Engineer: The target is an Atg14 domain-containing protein from Bacillus: MIDVHCDSCSNPFYIRLQEQSHVKGVIETFFVCPHCGKRTTAAVTNHEVRKKIDELKTLRLEIGRADSEKEIDILRLKVDKLKAEIDEKMTDLKQRYGKR
The starting nanobody, numbered sequentially along its chain: EVQLVESGGGLVEAGGSLRLSCVASGLIELIDVMAWFRQVPGQEREFVSHIRWINGSTYYADSVKGRFTISRDNAKNAMYLQMNELKPDDTAVYYCAASSNILGIPVRPEEYSFWGQGTQVTVSS

Predicted starting complex, target first:
């Protein structure tokens, strides 16, 4: 079974995510083509982003337990806002620490 | 809690084009990635393509790269698969799937929690 073809060498391979710590608590998640060694960044997080991801997981559990449409609507707005914040910050971090 | 409904399947001649749609409803805030899988009877579901909902990044299976394009319409909570240069080997039931995986690159069926009913695509030679 193959997951992808490498953007650089076109050989097929199975994605295996790895992590690298950078300065200031930044963690890069990436995978490497086993044929040519090309590194592709999947995500870059810092302490703030990881805290927001934990908050998102909590909100999603709250949605699963909610009993009313009004409660669900409030949680939906919180989730949407938090996801946008996470994406914005991760995009910025990926630009600063990641390679394409 | 998340419902996915595919449409747009049908019969098409080899070399032709077809556009699949998938509309999501319910607790769509649980969706981080949406994907297309396909299945031939007696075979396991095969990954076709996915799109990360928030930023539009995409991944494609080798067999469809360059011929298929996945896209999204956030206003309609819809995902599309434009299928060009269709081959008889593309004949399958196509499934829409969704995952709550904000950091990963899900390409395996077990990484997806929500599934549609499937739509048949048949490519005649």
């Amino acid at each position: 079974m193959i997951d992808v073809h490498c953007d650089s060498c076109s050989n097929p391979f199975y994605i295996r995510l790895q992590e690298q710590s950078h300065v200031k608590g930044v963690i890069e998640t990436f995978f490497v083509c086993p044929h040519c060694g090309k590194r592709t960044t999947a995500a870059v997080t810092n302490h703030e982003v990881r805290k927001k991801i934990d908050e998102l997981k909590t909100l999603r559990l709250e949605i699963g337990r909610a009993d009313s449409e009004k409660e669900i609507d409030i949680l939906r707005l919180k989730v949407d806002k938090l996801k946008a914040e996470i994406d914005e910050k991760m995009t910025d971090l990926k630009q600063r620490y990641g390679k394409r | 809690e998340v419902q996915l409904v595919e449409s747009g399947g049908g019969l098409v001649e080899a070399g032709g084009s077809l556009r699949l749609s998938c509309v999501a409803s319910g607790l769509i805030e649980l969706i981080d990635v949406m994907a297309w899988f396909r299945q031939v009877p007696g075979q396991e579901r095969e990954f076709v393509s996915h799109i990360r909902w928030i930023n539009g990044s995409t991944y494609y299976a080798d067999s469809v790269k360059g011929r298929f394009t996945i896209s999204r319409d956030n206003a309609k909570n819809a995902m599309y698969l434009q299928m060009n240069e269709l081959k008889p080997d593309d004949t399958a039931v196509y499934y829409c799937a969704a995952s709550s995986n904000i950091l990963g690159i899900p390409v395996r069926p077990e990484e997806y929690s929500f599934w549609g009913q499937g739509t048949q695509v048949t490519v005649s030679s």

Analyst: Every structure and binding outcome here is computed rather than measured.

Engineer: Would you expect L103Y with E110R to help this binder engage the target?

Analyst: No, it should hinder engagement. In CDR3, Tyr103 keeps leucine's contacts with target Ala43, Ile53 and Met90, while Arg110 finds no partner. Binder Arg108 loses its salt bridge to target Asp3, which may explain the decline.

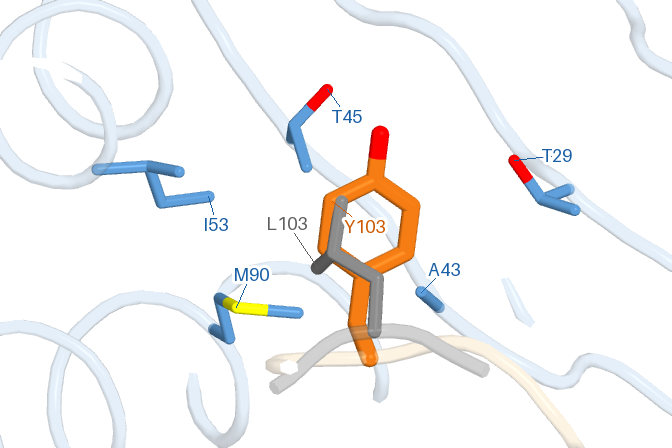
L103Y near target Ala43, Ile53 and Met90, with the old side chain gray, the new orange and the target's residues blue. Dashes in these pictures mark polar contacts in a single prediction; the description keeps to bonds found in a majority of the models.

Engineer: Do L27F and G104S weaken the interaction?

Analyst: Yes, it is predicted to weaken. In the reference, CDR1's Leu27 rests against target Ile63 and CDR3's Gly104 has no lasting contact. The mutant has no reliable placement, so the cause is unclear.

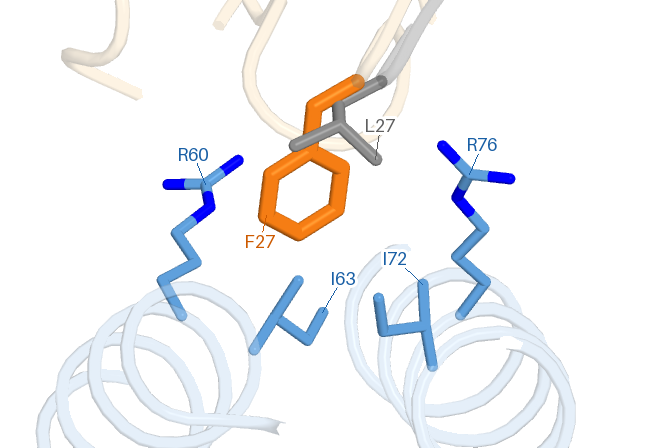
L27F near target Arg60, Ile63 and Arg76.

Engineer: Describe how the mutant with I54V, I102V, I105P and R108S binds.

Analyst: It is predicted to bind far more weakly than the reference, with no dependable pose. The edits shorten CDR2's Ile54 beside target Asp87, trim CDR3's hydrophobic contacts with target Ile53, Ile86 and Phe31, and remove the charge facing target Asp3.

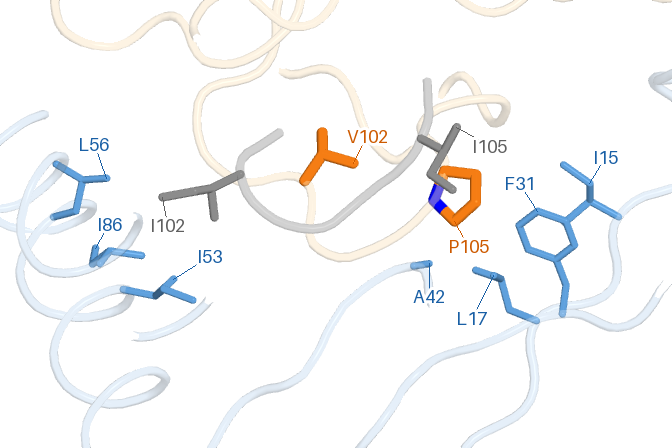
I105P and I102V near target Phe31, Ala42, Ile53 and Ile86.

Engineer: Should E29Q, I31E and I102W help engagement?

Analyst: No, they should hinder it greatly, and the pose becomes uncertain. Gln29 lacks the charge that pairs with target Arg76, Glu31 adds an acid where the backbone binds target Lys83, and Trp102 may crowd target Ile53 and Ile86.

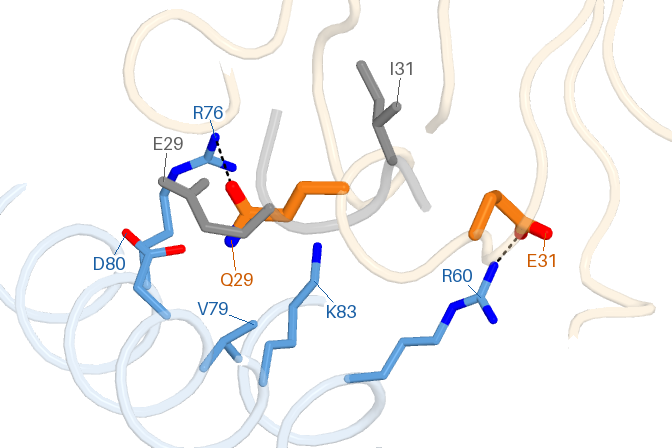
E29Q and I31E near target Arg60, Arg76 and Lys83.

Engineer: Do L30Q, G104Y, R108P and E110R weaken the interaction?

Analyst: No, the modelled interaction tightens, and this becomes the reference. The pose shifts, and Tyr104 adds packing against target Leu17, Thr29, Ala42 and Ala43. Pro108 meets target Ile15, Arg110 takes over the salt bridge to target Asp3, and Gln30 still touches target Arg60. Binder Ile105 also gains a backbone hydrogen bond with target Ala42. No single edit can take the credit.

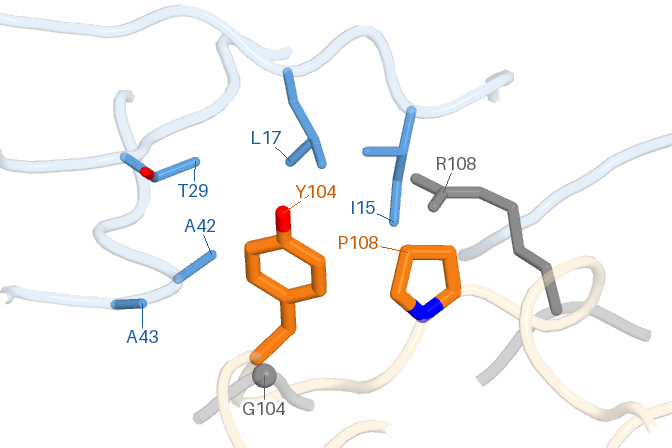
R108P and G104Y near target Ile15, Leu17 and Ala42, with the old binder overlaid on the new pose.

Engineer: How does the mutant with Y59D, L103Y and P106T compare?

Analyst: It is predicted to bind more tightly and is carried forward. CDR2's Asp59 forms a salt bridge with target Arg100, and Tyr103 now hydrogen-bonds to target Thr29. Thr106 keeps the contact with target Phe31 and adds a backbone bond to target Ala42, plausibly because it has the amide hydrogen that proline lacks.

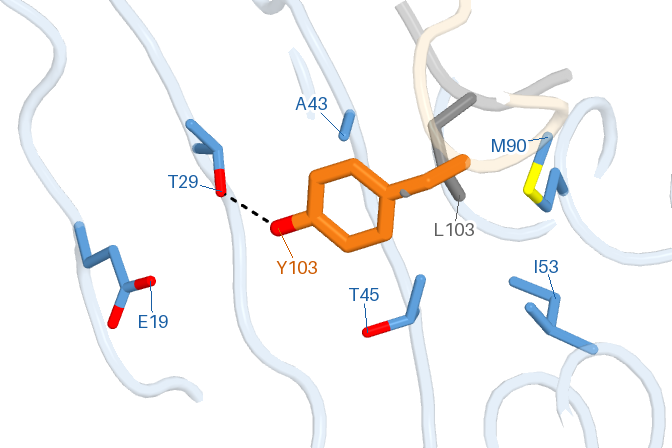
L103Y near target Thr29, Ala43, Thr45 and Ile53.

Engineer: Would you expect Y103I with Y104G to help?

Analyst: No, engagement should suffer badly. Ile103 touches target Ile53 and Met90 but cannot hydrogen-bond to target Thr29. Gly104 has no side chain to cover target Leu17 and Ala42.

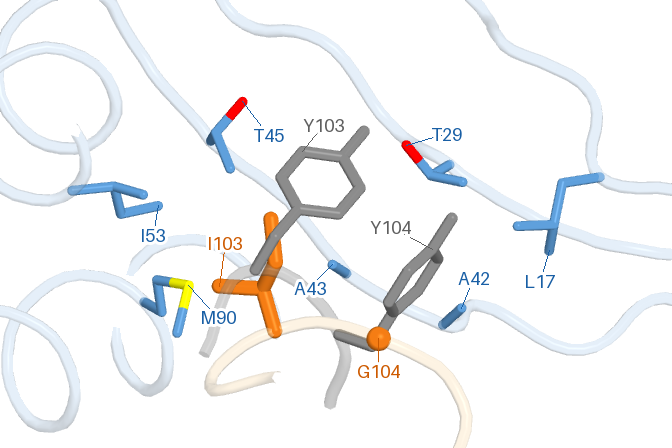
Y103I and Y104G near target Leu17, Thr29, Ala42 and Ile53.

Engineer: Do S100D, I102D, Y103F and T106S weaken the interaction?

Analyst: Yes, severely in the prediction, and no trustworthy pose emerges. Asp102 puts a charge where isoleucine lies against target Ile53, Leu56 and Ile86, which is probably costly. Phe103 lacks the hydroxyl, Ser106 drops a methyl near target Phe31, and Asp100 adds an acid near target Arg60.

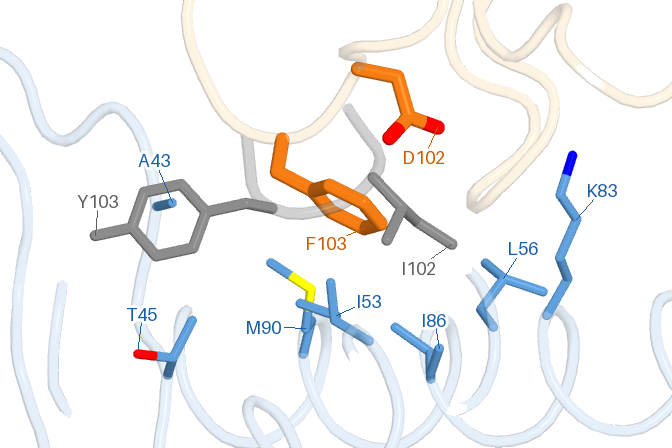
Y103F and I102D near target Ile53, Leu56 and Ile86.

Engineer: Describe binding with Y103V, T106P and R110S.

Analyst: It is expected to be weaker than the reference. Each edit removes a polar link to the target: the hydrogen bond to Thr29, the backbone bond to Ala42 and the salt bridge to Asp3, respectively.

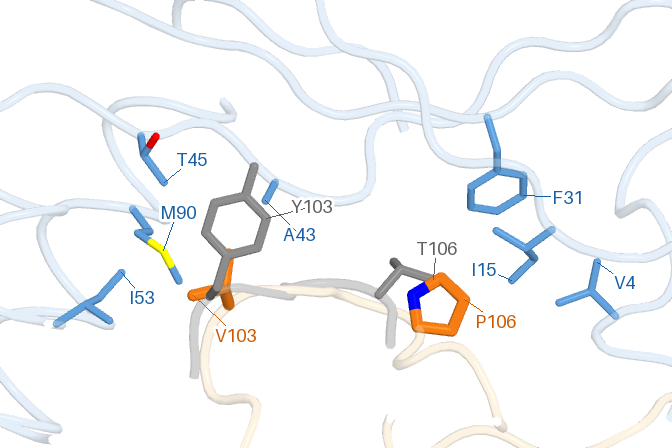
Y103V and T106P near target Phe31, Ala43 and Ile53.

Engineer: Should I102L and I105S help engagement?

Analyst: No, they should hinder it greatly. Leu102 loses target Ile53, suggesting that shape matters as well as hydrophobicity. Ser105 keeps the backbone bond to target Ala42 but trades packing against target Lys94 for a hydrogen bond.

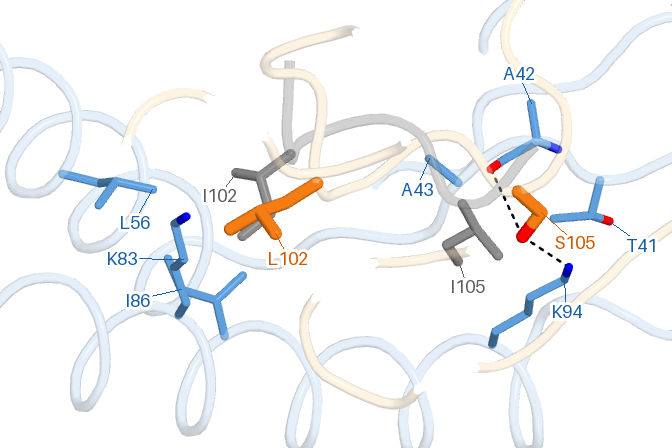
I102L and I105S near target Ala42, Leu56, Ile86 and Lys94.

Engineer: Do I31Y, I102M and R110K weaken the interaction?

Analyst: Yes, the predicted loss is large. Tyr31 preserves the backbone bond to target Lys83, but Met102 also misses target Ile53. Lys110 remains positive yet loses target Asp3 and Tyr14, perhaps for want of arginine's broad guanidinium group.

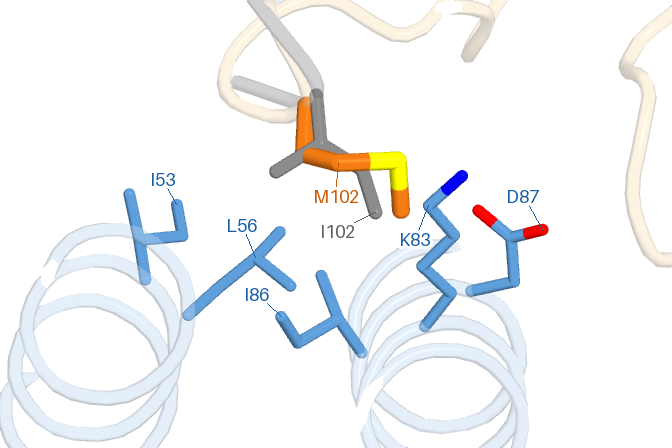
I102M near target Ile53, Leu56, Lys83 and Ile86.

Engineer: How does the mutant with I28W, I54M and D59K bind?

Analyst: It is predicted to bind about as the reference does, and is not kept. Trp28 still lies against target Arg76, and Met54 retains target Asp80 and Lys83 while losing Ala84. Lys59 swaps a salt bridge with target Arg100 for one with target Asp7, possibly an even trade.

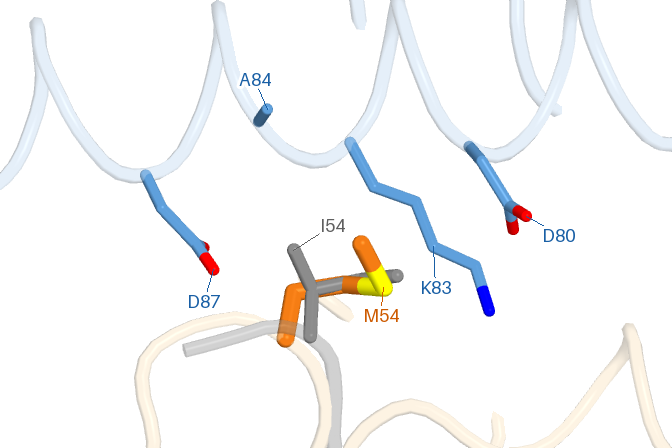
I54M near target Asp80, Lys83 and Ala84.

Engineer: Would you expect S100N with Y103E to help?

Analyst: Yes, it should help, and this becomes the reference. Asn100 keeps the backbone bond to target Arg60. Glu103 gives up tyrosine's hydrogen bond and only grazes target residues such as Ala43, Ile53 and Met90. These contacts do not explain the gain.

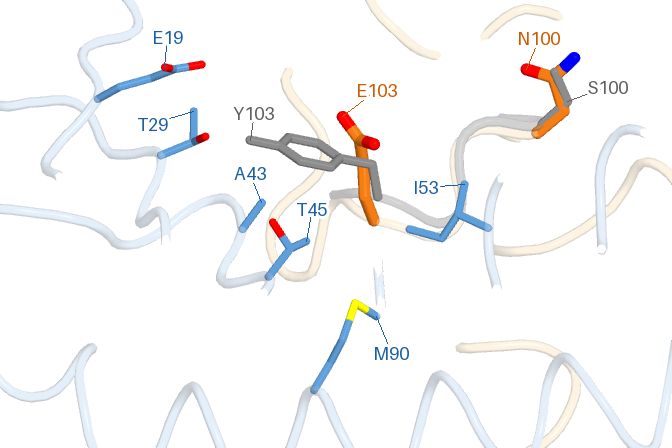
Y103E and S100N, with target Thr29, Ala43, Ile53 and Met90.

Engineer: Do I28V, R52G and I102L weaken the interaction?

Analyst: Yes, the modelled interaction weakens sharply. The shorter Val28 loses target Arg76, and Gly52 removes CDR2's salt bridge to target Asp87. Leu102 keeps target Ile53 this time but loses Lys83.

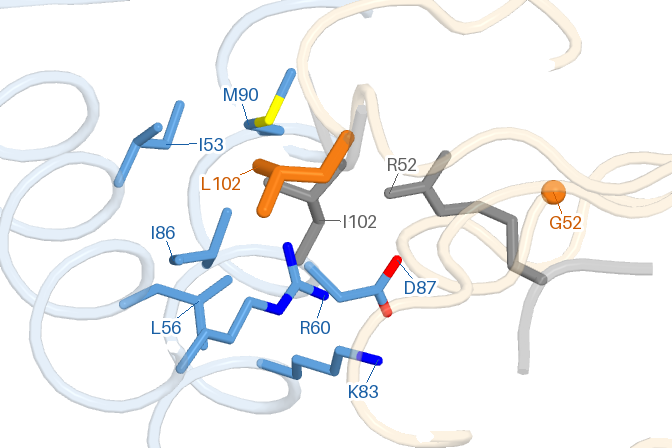
I102L and R52G near target Ile53, Lys83, Ile86 and Asp87.

Engineer: Describe binding with I54F and N100D.

Analyst: It is predicted to be far weaker than the reference. Phe54 keeps target Ala84 but loses Asp80 and Lys83, so the ring may sit poorly against this helix. Asp100 retains the backbone bond to target Arg60, though its charge could also matter.

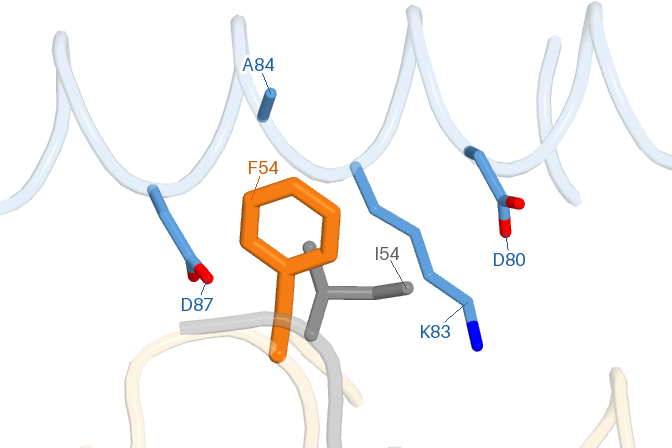
I54F near target Asp80, Lys83 and Ala84.

Engineer: Should E29V, R52I, I54K and I102Y help engagement?

Analyst: No, they should hinder it greatly, leaving no credible pose. Val29 and Ile52 cannot form the salt bridges to target Arg76 and Asp87. Lys54 brings positive charge near target Lys83, and Tyr102 may be too bulky for isoleucine's site.

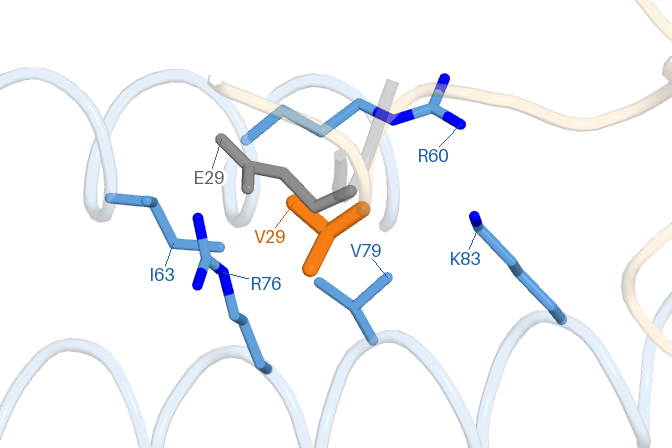
E29V near target Arg60, Ile63 and Arg76, with the mutant overlaid on the earlier design's pose.

Engineer: Do E29M, D32E and E103I weaken the interaction?

Analyst: Yes, greatly in the prediction. Met29 lies against target Ile63, Arg76 and Val79 but forfeits the salt bridge, while Glu32 keeps aspartate's bridges to target Arg60 and Lys83. Ile103 adds packing against target Ala43, Ile53 and Met90, so extra hydrophobic contact apparently does not offset the other changes.

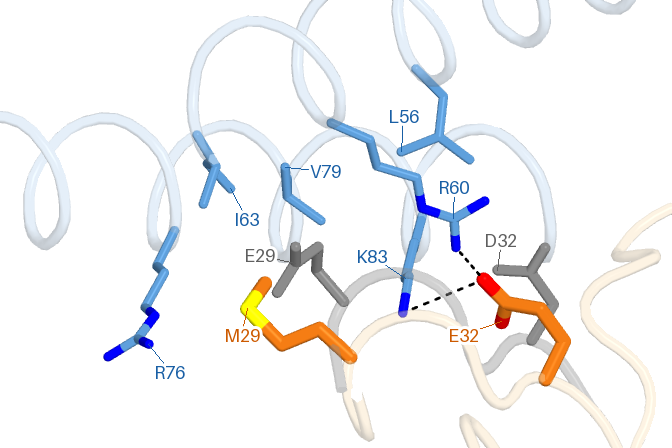
E29M and D32E near target Arg60, Arg76 and Lys83.

Engineer: How does the mutant with I28E and N55H compare?

Analyst: It is predicted to bind more weakly than the reference, although Glu28 gains a salt bridge to target Arg76. His55 touches target Asp87 without asparagine's hydrogen bond, and binder Asn100 loses its bond to target Arg60. Those losses may outweigh the new pairing.

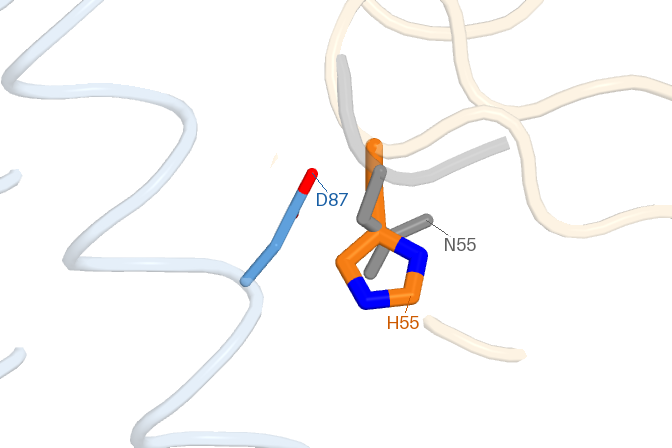
N55H beside target Asp87.

Engineer: Which design is best overall?

Analyst: The one carrying L30Q, Y59D, S100N, L103E, G104Y, P106T, R108P and E110R. It is predicted to bind far better than the start, with a confidently modelled interface.
Its sequence: EVQLVESGGGLVEAGGSLRLSCVASGLIEQIDVMAWFRQVPGQEREFVSHIRWINGSTDYADSVKGRFTISRDNAKNAMYLQMNELKPDDTAVYYCAASNNIEYITVPPREYSFWGQGTQVTVSS

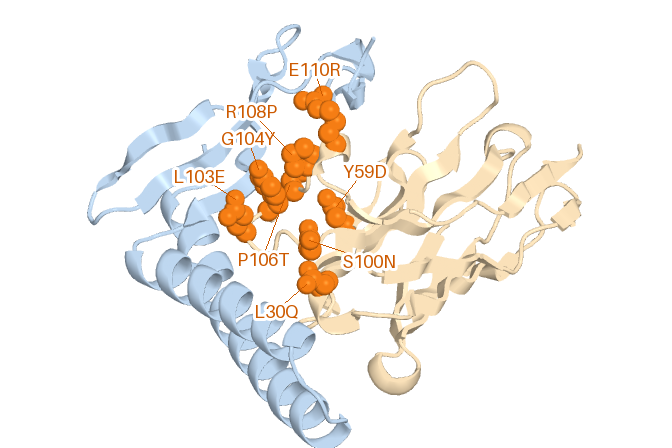
The final complex, with the target pale blue, the binder pale orange and side chains that differ from the start as orange spheres.

Engineer: What does this target want from a binder?

Analyst: Along the target's helices, the predictions favor complementary charges: binder Glu29 and Asp32 facing target Arg76, Arg60 and Lys83, and binder Arg52 and Asn55 facing target Asp87. They favor an aliphatic side chain at binder position 54, and isoleucine at 102 against target Ile53, Leu56 and Ile86. Every mutant replacing Ile102 fares far worse, though none changes it alone.

By the target's strands, they favor binder Tyr104 over target Leu17, backbone bonds from binder Ile105 and Thr106 to target Ala42, and binder Arg110, alongside Pro108, pairing with target Asp3. Binder position 103 accepts glutamate and need not pack tightly.

Since edits always come in groups, these assignments are inferences. They argue against reshaping Ile102, stripping Tyr104, restoring proline at 106, or removing the salt bridges at binder positions 29, 52 and 110.